# Side-chain replacements in a nanobody against elongation factor 1-beta

How does a nanobody grip a surface that is mostly polar? On elongation factor 1-beta from a Thermoprotei archaeon, the site spans helix, loop and strand, with glutamates, serines and amides surrounding a few hydrophobic residues. Water already satisfies such polar groups, so a binder has to compensate for the water it displaces.

Target sequence: MSGGRVLVVVKVYPESPEVSIEDLIERIKSVLPQNISLEKSEIEEIGFGIKILRAYIVMPEEYEGGTSDIENKLLSTEGVSQIEIEYVTRLPS

Starting nanobody: QVQLVESGGGLVQPGGSLRLSCAASGIDFSSSSAGWYRQAPGKQRELVARSPVDGSITYADSVKGRFTISRDNDKSTVYLQMNSLKPEDTAVYYCNIKYPDLSGRRAEYSWGQGTQVTVSS

This is the structural model for those sequences.
Amino acid sequence: MSGGRVLVVVKVYPESPEVSIEDLIERIKSVLPQNISLEKSEIEEIGFGIKILRAYIVMPEEYEGGTSDIENKLLSTEGVSQIEIEYVTRLPS
Amino acid sequence: QVQLVESGGGLVQPGGSLRLSCAASGIDFSSSSAGWYRQAPGKQRELVARSPVDGSITYADSVKGRFTISRDNDKSTVYLQMNSLKPEDTAVYYCNIKYPDLSGRRAEYSWGQGTQVTVSS
């Protein structure tokens, strides 16, 4: 392995206010490959009771397909309508 | 352009079986979430079964053990095998494909026209 790890912080927007953020967290864990992990989850309230998920995802630096593959997997997750990459940073090894 | 071609609906007696097919074109089917929904008259459309990219299949409680969703990525086709059909399964069944838009930031959805399934003695 290269030894490099990357943190990807992404906002995940639910399809509607009725979508449970807790359900999204579990679904995202199911959609990620075993070498990629959801390390942290935050709920962000963006006004008027609307909630989004900020997901902290750790992946190998040399993961095939890069962040684009993860983005597609997240968008294919039931209940997800949109994502927004906030930042990507290399983690200390 | 995304196109969905559904087939396999019809009239069947209680206890019978049907297999629905939905062939997709114009997308990368292997990277798409596919599913079946149904809508009975006067009711809201409800999820029946969904086959997401990761293979983590979901079924509505009312069809568990009787229906099986499957996909053939080489043929870009999702199937719904419906066994032990009941009158309560009577509905229009819709294929749905969820896939990333051109930006890769938003989900897009395509629906089939629907196929009627009628379970009547």

Residues are numbered sequentially along each chain, without an antibody numbering scheme. All structures and effects on binding described here are computed, not measured.

## Variant 1: arginine 50 to histidine, arginine 105 to phenylalanine

With His50 in CDR2 and Phe105 in CDR3, the nanobody is expected to be a weaker binder than the starting design. Neither molecule is placed reliably on the target, so contacts cannot explain the difference, though losing positive charge may be unhelpful near glutamates.

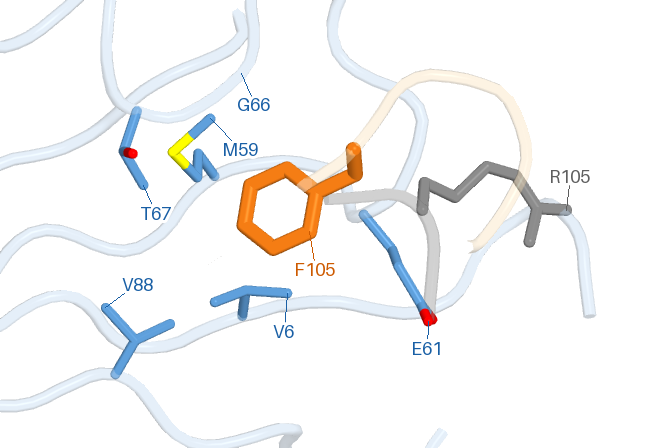
Arginine 105 (gray) to phenylalanine (orange), with the old binder laid onto the new pose, near target Val6, Met59, Glu61 and Val88 (blue). Only one of the repeated predictions is pictured each time, with dashes for its possible hydrogen bonds; the description keeps to bonds found in a majority of the models.

## Variant 2: arginine 105 to lysine

Lysine at 105 comes out about level with the start in the prediction and is not kept. The charge is preserved, and where the starting pose is uncertain, this model shows a hydrogen bond between the backbones of Lys105 and target Ile83.

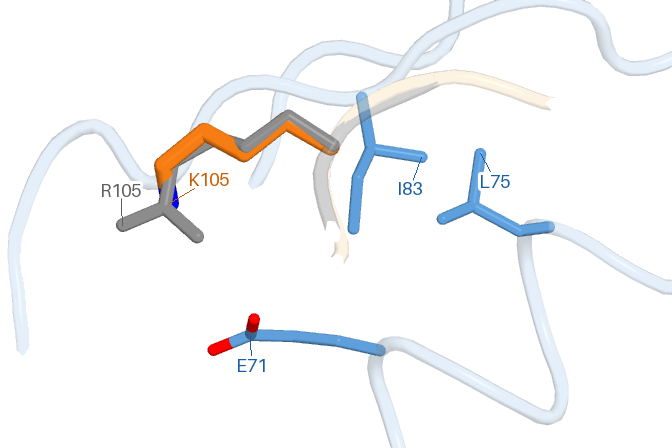
Arginine 105 to lysine, with target Glu71, Leu75 and Ile83.

## Variant 3: serine 31 to asparagine

Asparagine at this CDR1 position comes out ahead in the prediction, giving the best design so far. Asn31 makes a backbone hydrogen bond to Ser76 on the target helix. That may help settle the pose, but there is no dependable model of Ser31 for comparison.

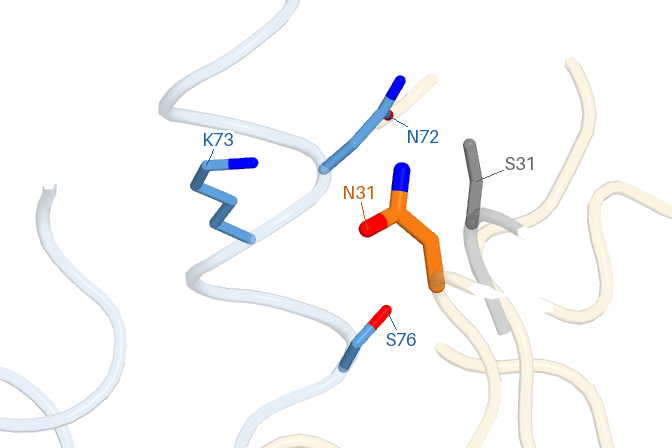
Serine 31 to asparagine, with target Asn72, Lys73 and Ser76.

## Variant 4: glycine 104 to aspartate, arginine 106 to methionine

This CDR3 pair is expected to give a much weaker binder, and its pose is uncertain. Gly104 grazes target Glu71, Leu75 and Ile83, while Arg106 lies against target Gln82 and hydrogen-bonds to it. Aspartate could repel Glu71, and methionine lacks arginine's hydrogen-bond donors; either may be responsible.

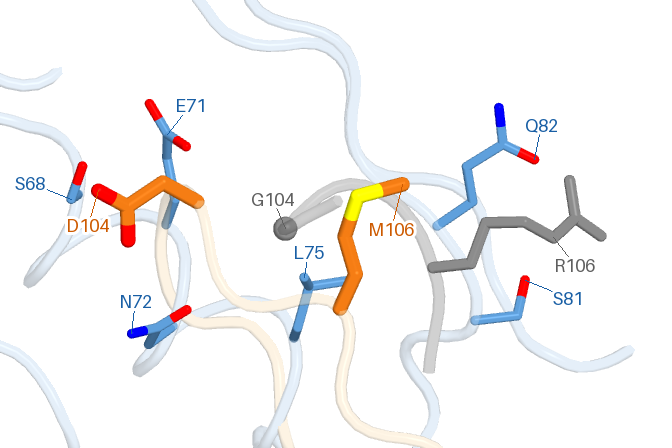
Glycine 104 to aspartate and arginine 106 to methionine, laid onto the earlier pose near target Glu71, Leu75 and Gln82.

## Variant 5: arginine 106 to methionine, alanine 107 to valine

Met106 with Val107 falls far behind in the prediction. In CDR3, Arg106 engages target Gln82, and Ala107 rests on target Ser81, pairing with it backbone to backbone. The variant has no reliable placement. A branched side chain might crowd this pairing, but its effect cannot be separated from methionine's.

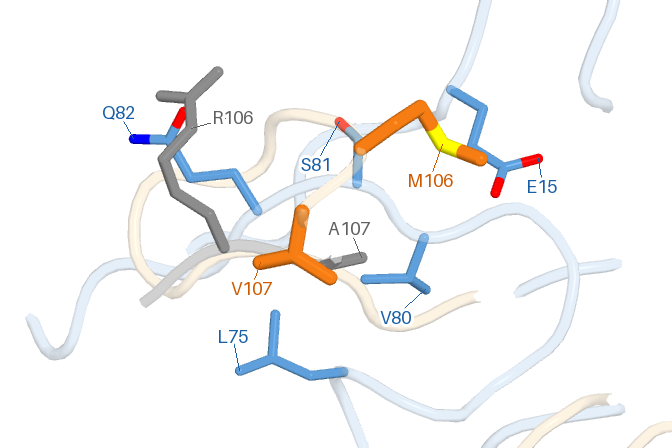
Arginine 106 to methionine and alanine 107 to valine, laid onto the earlier pose near target Val80, Ser81 and Gln82.

## Variant 6: arginine 105 to lysine

Now alongside Asn31, Lys105 leaves predicted binding essentially unchanged, and arginine stays. Both residues hydrogen-bond to target Ile83 through the main chain, which probably explains the tolerance for a similar side chain.

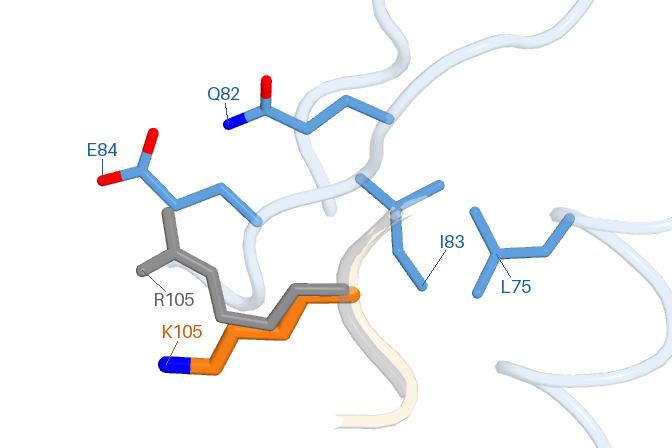
Arginine 105 to lysine, with target Leu75, Gln82, Ile83 and Glu84.

## Variant 7: lysine 98 to arginine

A much weaker binder is expected from arginine at this CDR3 position. Lys98 forms a salt bridge with target Glu15 and hydrogen-bonds to the backbone of target Thr77 and Val80. Arginine keeps the charge, yet the pose becomes doubtful, suggesting that its broader head fits poorly among the present neighbours.

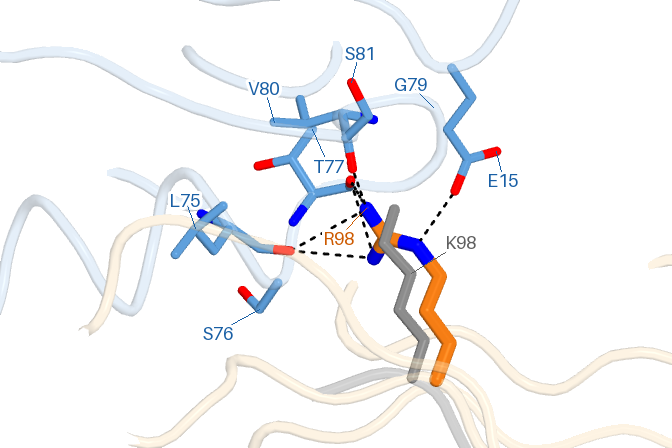
Lysine 98 to arginine, with target Glu15, Thr77 and Val80.

## Variant 8: proline 52 to tyrosine

Tyrosine at 52, in CDR2, makes little difference to the prediction and is not adopted. Proline only brushes target Glu78, whereas the aromatic ring rests against it. Binder Asn31 and Asp54 gain packing on target Asn72 and Ser30, respectively, but binder Ser33 loses its hydrogen bond and Arg50 its salt bridge to Glu78. These changes may cancel.

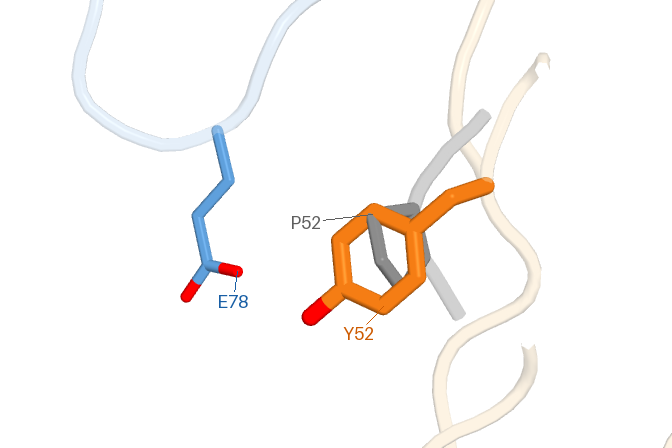
Proline 52 to tyrosine, with target Glu78.

## Variant 9: serine 33 to isoleucine

Isoleucine at this CDR1 position comes out behind in the prediction. Ser33 hydrogen-bonds to target Glu78, which a hydrocarbon side chain cannot do. That loss or the added bulk could explain the result, although the variant's own contacts are unresolved.

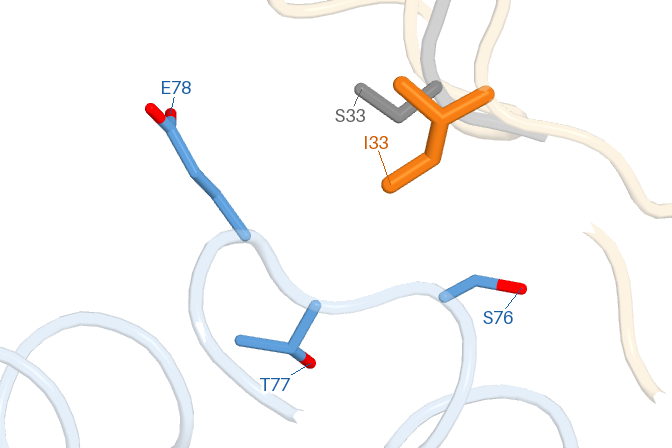
Serine 33 to isoleucine, with target Ser76, Thr77 and Glu78.

## Variant 10: tyrosine 109 to arginine

The Arg109 variant is expected to bind about as well as the best design so far, so tyrosine remains. At this CDR3 position, a hydrogen bond to target Glu15 gives way to salt bridges with Glu15 and Glu78. Binder Arg50 gains packing on Glu78 and Ala107 on target Leu75, while Ser33 loses its bond to Glu78. Extra charge pairs may barely repay the cost of shedding water.

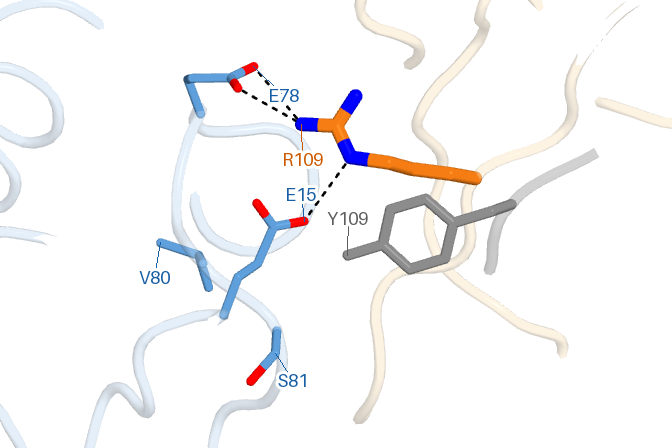
Tyrosine 109 to arginine, with target Glu15, Glu78, Val80 and Ser81.

## Variant 11: alanine 107 to isoleucine

Isoleucine at 107 is expected to make a weaker binder. Alanine fits against target Ser81 with their backbones hydrogen-bonded, while the variant finds no convincing pose. Like the earlier variant containing Val107, this suggests little room for branching beside the strand.

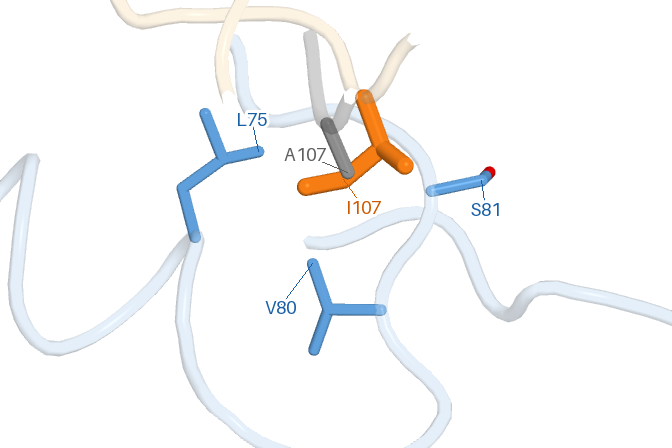
Alanine 107 to isoleucine, with target Leu75, Val80 and Ser81.

## Variant 12: asparagine 31 to aspartate, lysine 98 to arginine

Together, Asp31 and Arg98 come out far behind in the prediction. Asn31's bond to target Ser76 and Lys98's links to target Glu15, Thr77 and Val80 have no trustworthy counterparts in the new model. Arg98 alone already causes a large predicted loss, so aspartate's share is unknown.

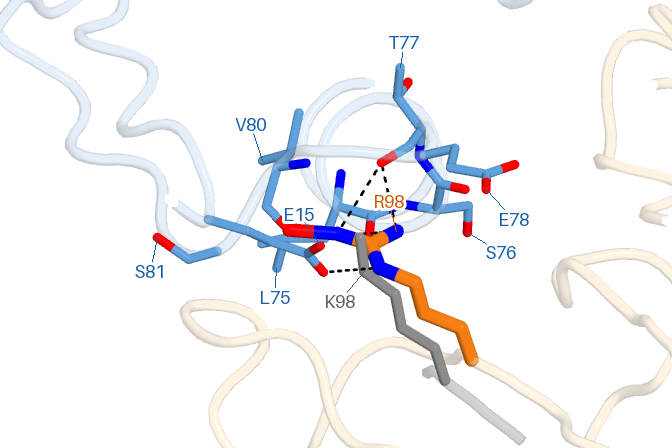
Lysine 98 to arginine, with target Glu15, Ser76, Thr77 and Val80.

## Variant 13: serine 33 to arginine, arginine 50 to glutamate

The nanobody carrying Arg33 and Glu50 is expected to be a far weaker binder. Both original residues hold target Glu78, Ser33 by a hydrogen bond and Arg50 by a salt bridge. Glu50 would likely repel it, and Arg33 may be too long to compensate, though the pose is too uncertain to tell.

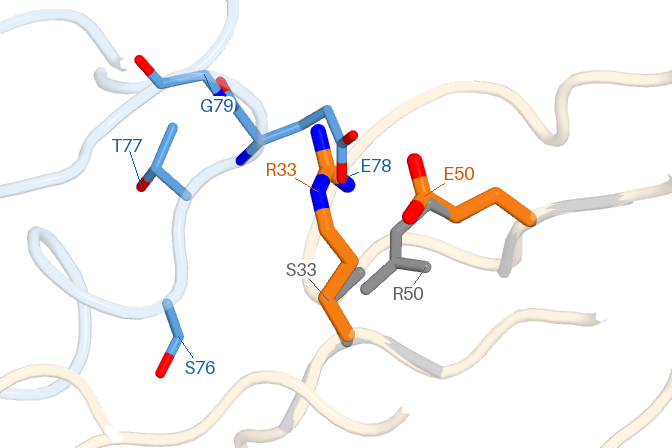
Serine 33 to arginine and arginine 50 to glutamate, laid onto the earlier pose near target Thr77, Glu78 and Gly79.

## Variant 14: arginine 50 to histidine, tyrosine 109 to glycine

The prediction puts His50 with Gly109 far behind, without a settled pose. Mostly neutral histidine is a poor substitute in Arg50's salt bridge to target Glu78, and glycine lacks the side chain with which Tyr109 reaches target Glu15. Either loss could contribute.

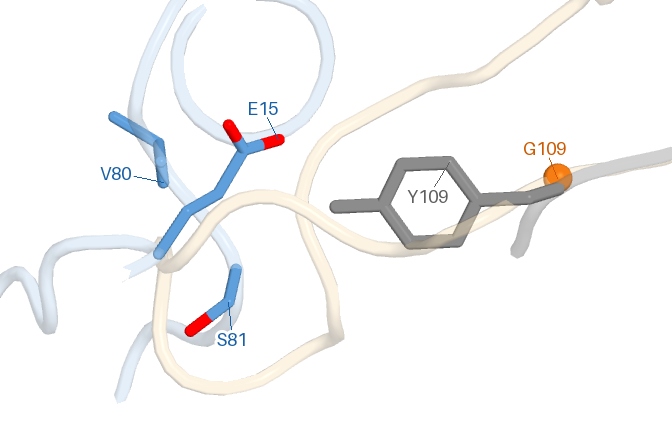
Tyrosine 109 to glycine, laid onto the earlier pose near target Glu15, Val80 and Ser81.

## Variant 15: proline 100 to valine

Valine at 100, in CDR3, is expected to give a stronger binder and joins Asn31 in the best design so far. Packing shifts along the target helix, from Asn72 and Leu75 to Leu75 and Ser76. Binder Asn31 trades its backbone bond to Ser76 for a hydrogen bond to Asn72, and binder Val53 leaves Ser76. Lys98 now also presses against target Glu15, and Leu102 against target Glu71. Removing proline's constraint may let the loop settle while keeping a nonpolar partner for Leu75.

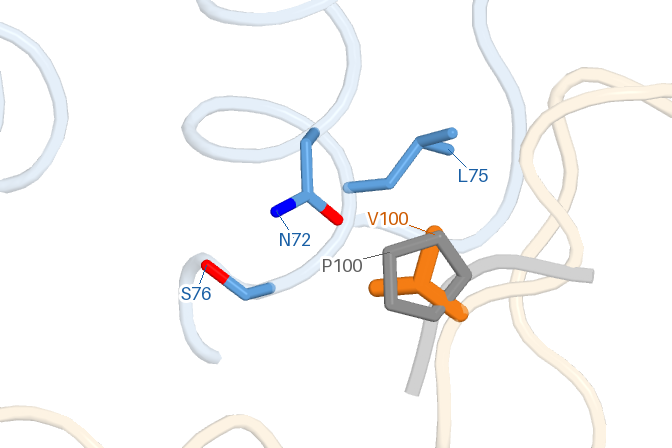
Proline 100 to valine, with target Asn72, Leu75 and Ser76.

## Variant 16: proline 52 to tyrosine, lysine 98 to arginine

Added to the Val100 design, Tyr52 and Arg98 come out ahead in the prediction, and both are kept. Tyr52 lies against target Glu78, as proline does by this stage. Arg98 retains lysine's salt bridge to target Glu15 and its bonds to the Thr77 and Val80 backbone, also reaches the backbone of target Leu75, and shifts its packing from Glu15 to Glu78.

The binder gives up Asn31's hydrogen bond to target Asn72, Arg50's salt bridge to Glu78 and Arg105's contact with target Ile85. Given its earlier predicted losses, arginine at 98 seems to depend on Val100, Tyr52 or both.

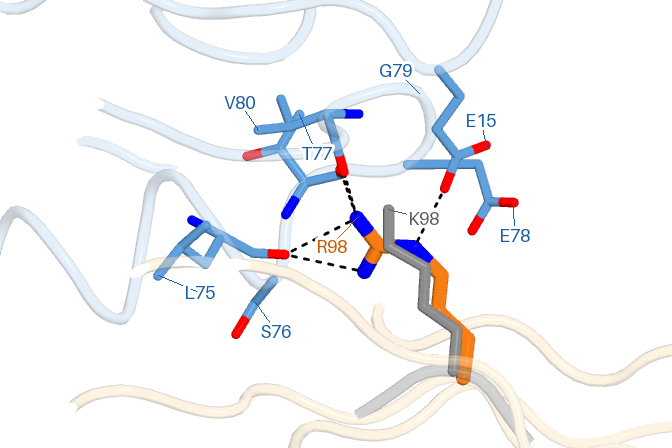
Lysine 98 to arginine, with target Glu15, Leu75, Thr77, Glu78 and Val80.

## Variant 17: aspartate 101 to asparagine, arginine 105 to lysine

A stronger binder is expected from this CDR3 pair, which is carried forward. The contacts do not explain why. Either residue at 101 only skims target Leu75, and Lys105 keeps arginine's salt bridge to target Glu71 and backbone bond to target Ile83 while losing packing on Ile83. Removing a negative charge near an acidic surface may help, but Asn101 is not tested alone.

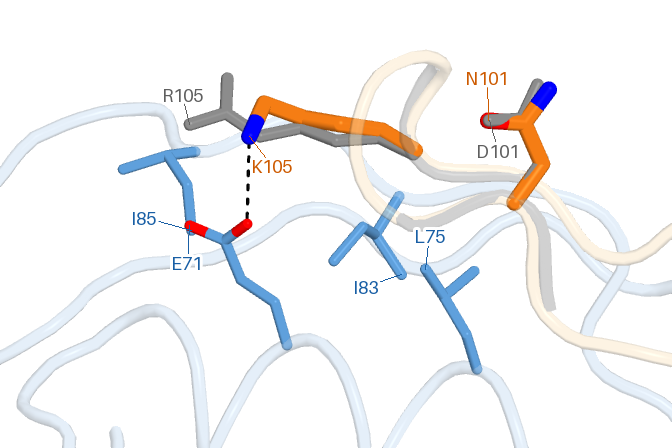
Aspartate 101 to asparagine and arginine 105 to lysine, with target Glu71, Leu75, Ile83 and Ile85.

## Variant 18: valine 100 to arginine

Arginine at 100 lands far behind in the prediction. Valine sits against target Leu75 and Ser76, whereas the variant cannot be placed with confidence. A long, charged side chain probably suits this compact, partly hydrophobic contact poorly.

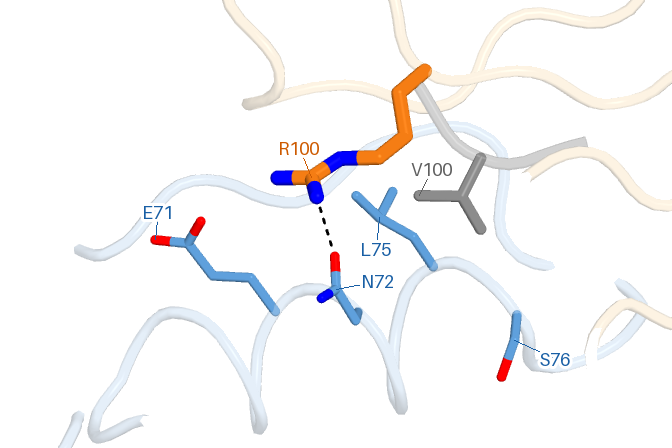
Valine 100 to arginine, with target Glu71, Asn72, Leu75 and Ser76.

## Variant 19: tyrosine 52 to proline

Restoring Pro52 is expected to make a much weaker binder. Both residues lie against target Glu78, so that contact alone does not account for the drop. The single replacement does show that the prediction depends on Tyr52 in this design, although tyrosine makes little difference before the CDR3 changes.

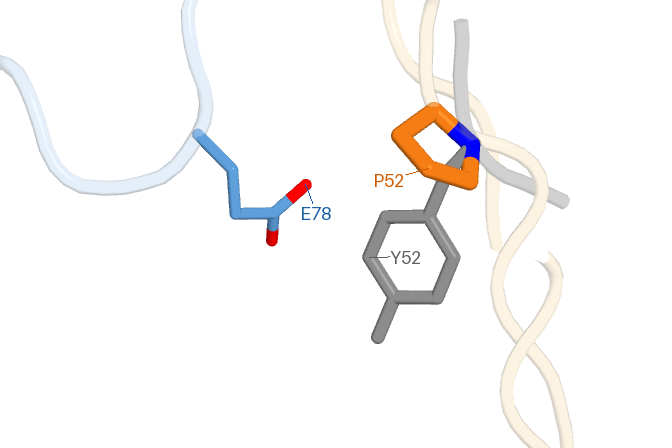
Tyrosine 52 to proline, with target Glu78.

## The resulting design

Variant 17 is the best overall, carrying Asn31, Tyr52, Arg98, Val100, Asn101 and Lys105. It comes out far ahead of the start in the prediction, with a confidently modelled interface.

Final sequence: QVQLVESGGGLVQPGGSLRLSCAASGIDFSNSSAGWYRQAPGKQRELVARSYVDGSITYADSVKGRFTISRDNDKSTVYLQMNSLKPEDTAVYYCNIRYVNLSGKRAEYSWGQGTQVTVSS

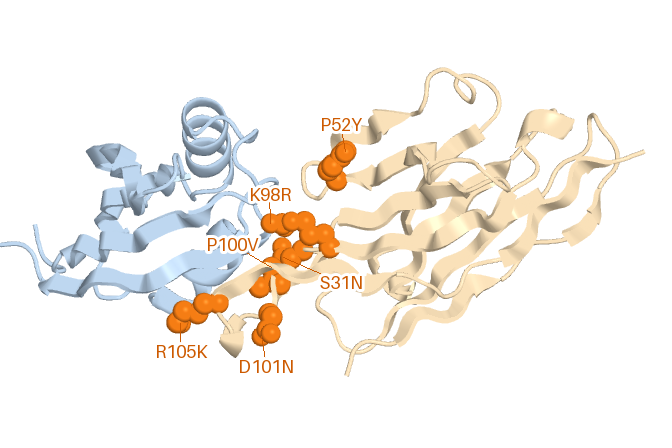
The final complex, with the target pale blue, the binder pale orange and side chains that differ from the start as orange spheres.

## What this target wants from a binder

The predictions favor a CDR3 that pairs its backbone with the target strand, through Lys105 to target Ile83 and Ala107 to target Ser81. Position 107 is best kept small, and Arg106 lies against target Gln82. Along the target helix, they favor compact, nonpolar Val100 against Leu75 and Ser76, with binder Leu102 against Glu71 and Asn72, and binder Asn31 against Ser76.

The target's glutamates call for well-placed positive or polar partners: Lys105 for Glu71, and Tyr109 and a basic residue at 98 for Glu15. Position 98 also donates hydrogen bonds to the target backbone, but arginine there is favored only in designs that also have Val100 and Tyr52. Target Glu78 is met first by binder Ser33 and Arg50, and finally by packing from Tyr52 and Arg98.

The predictions disfavor isoleucine at 33 or 107, arginine at 100, and combinations that strip polar partners from target Glu15, Glu78 or Gln82. Added positive charge alone does not ensure a predicted gain, and a replacement is worth retesting once its neighbours change.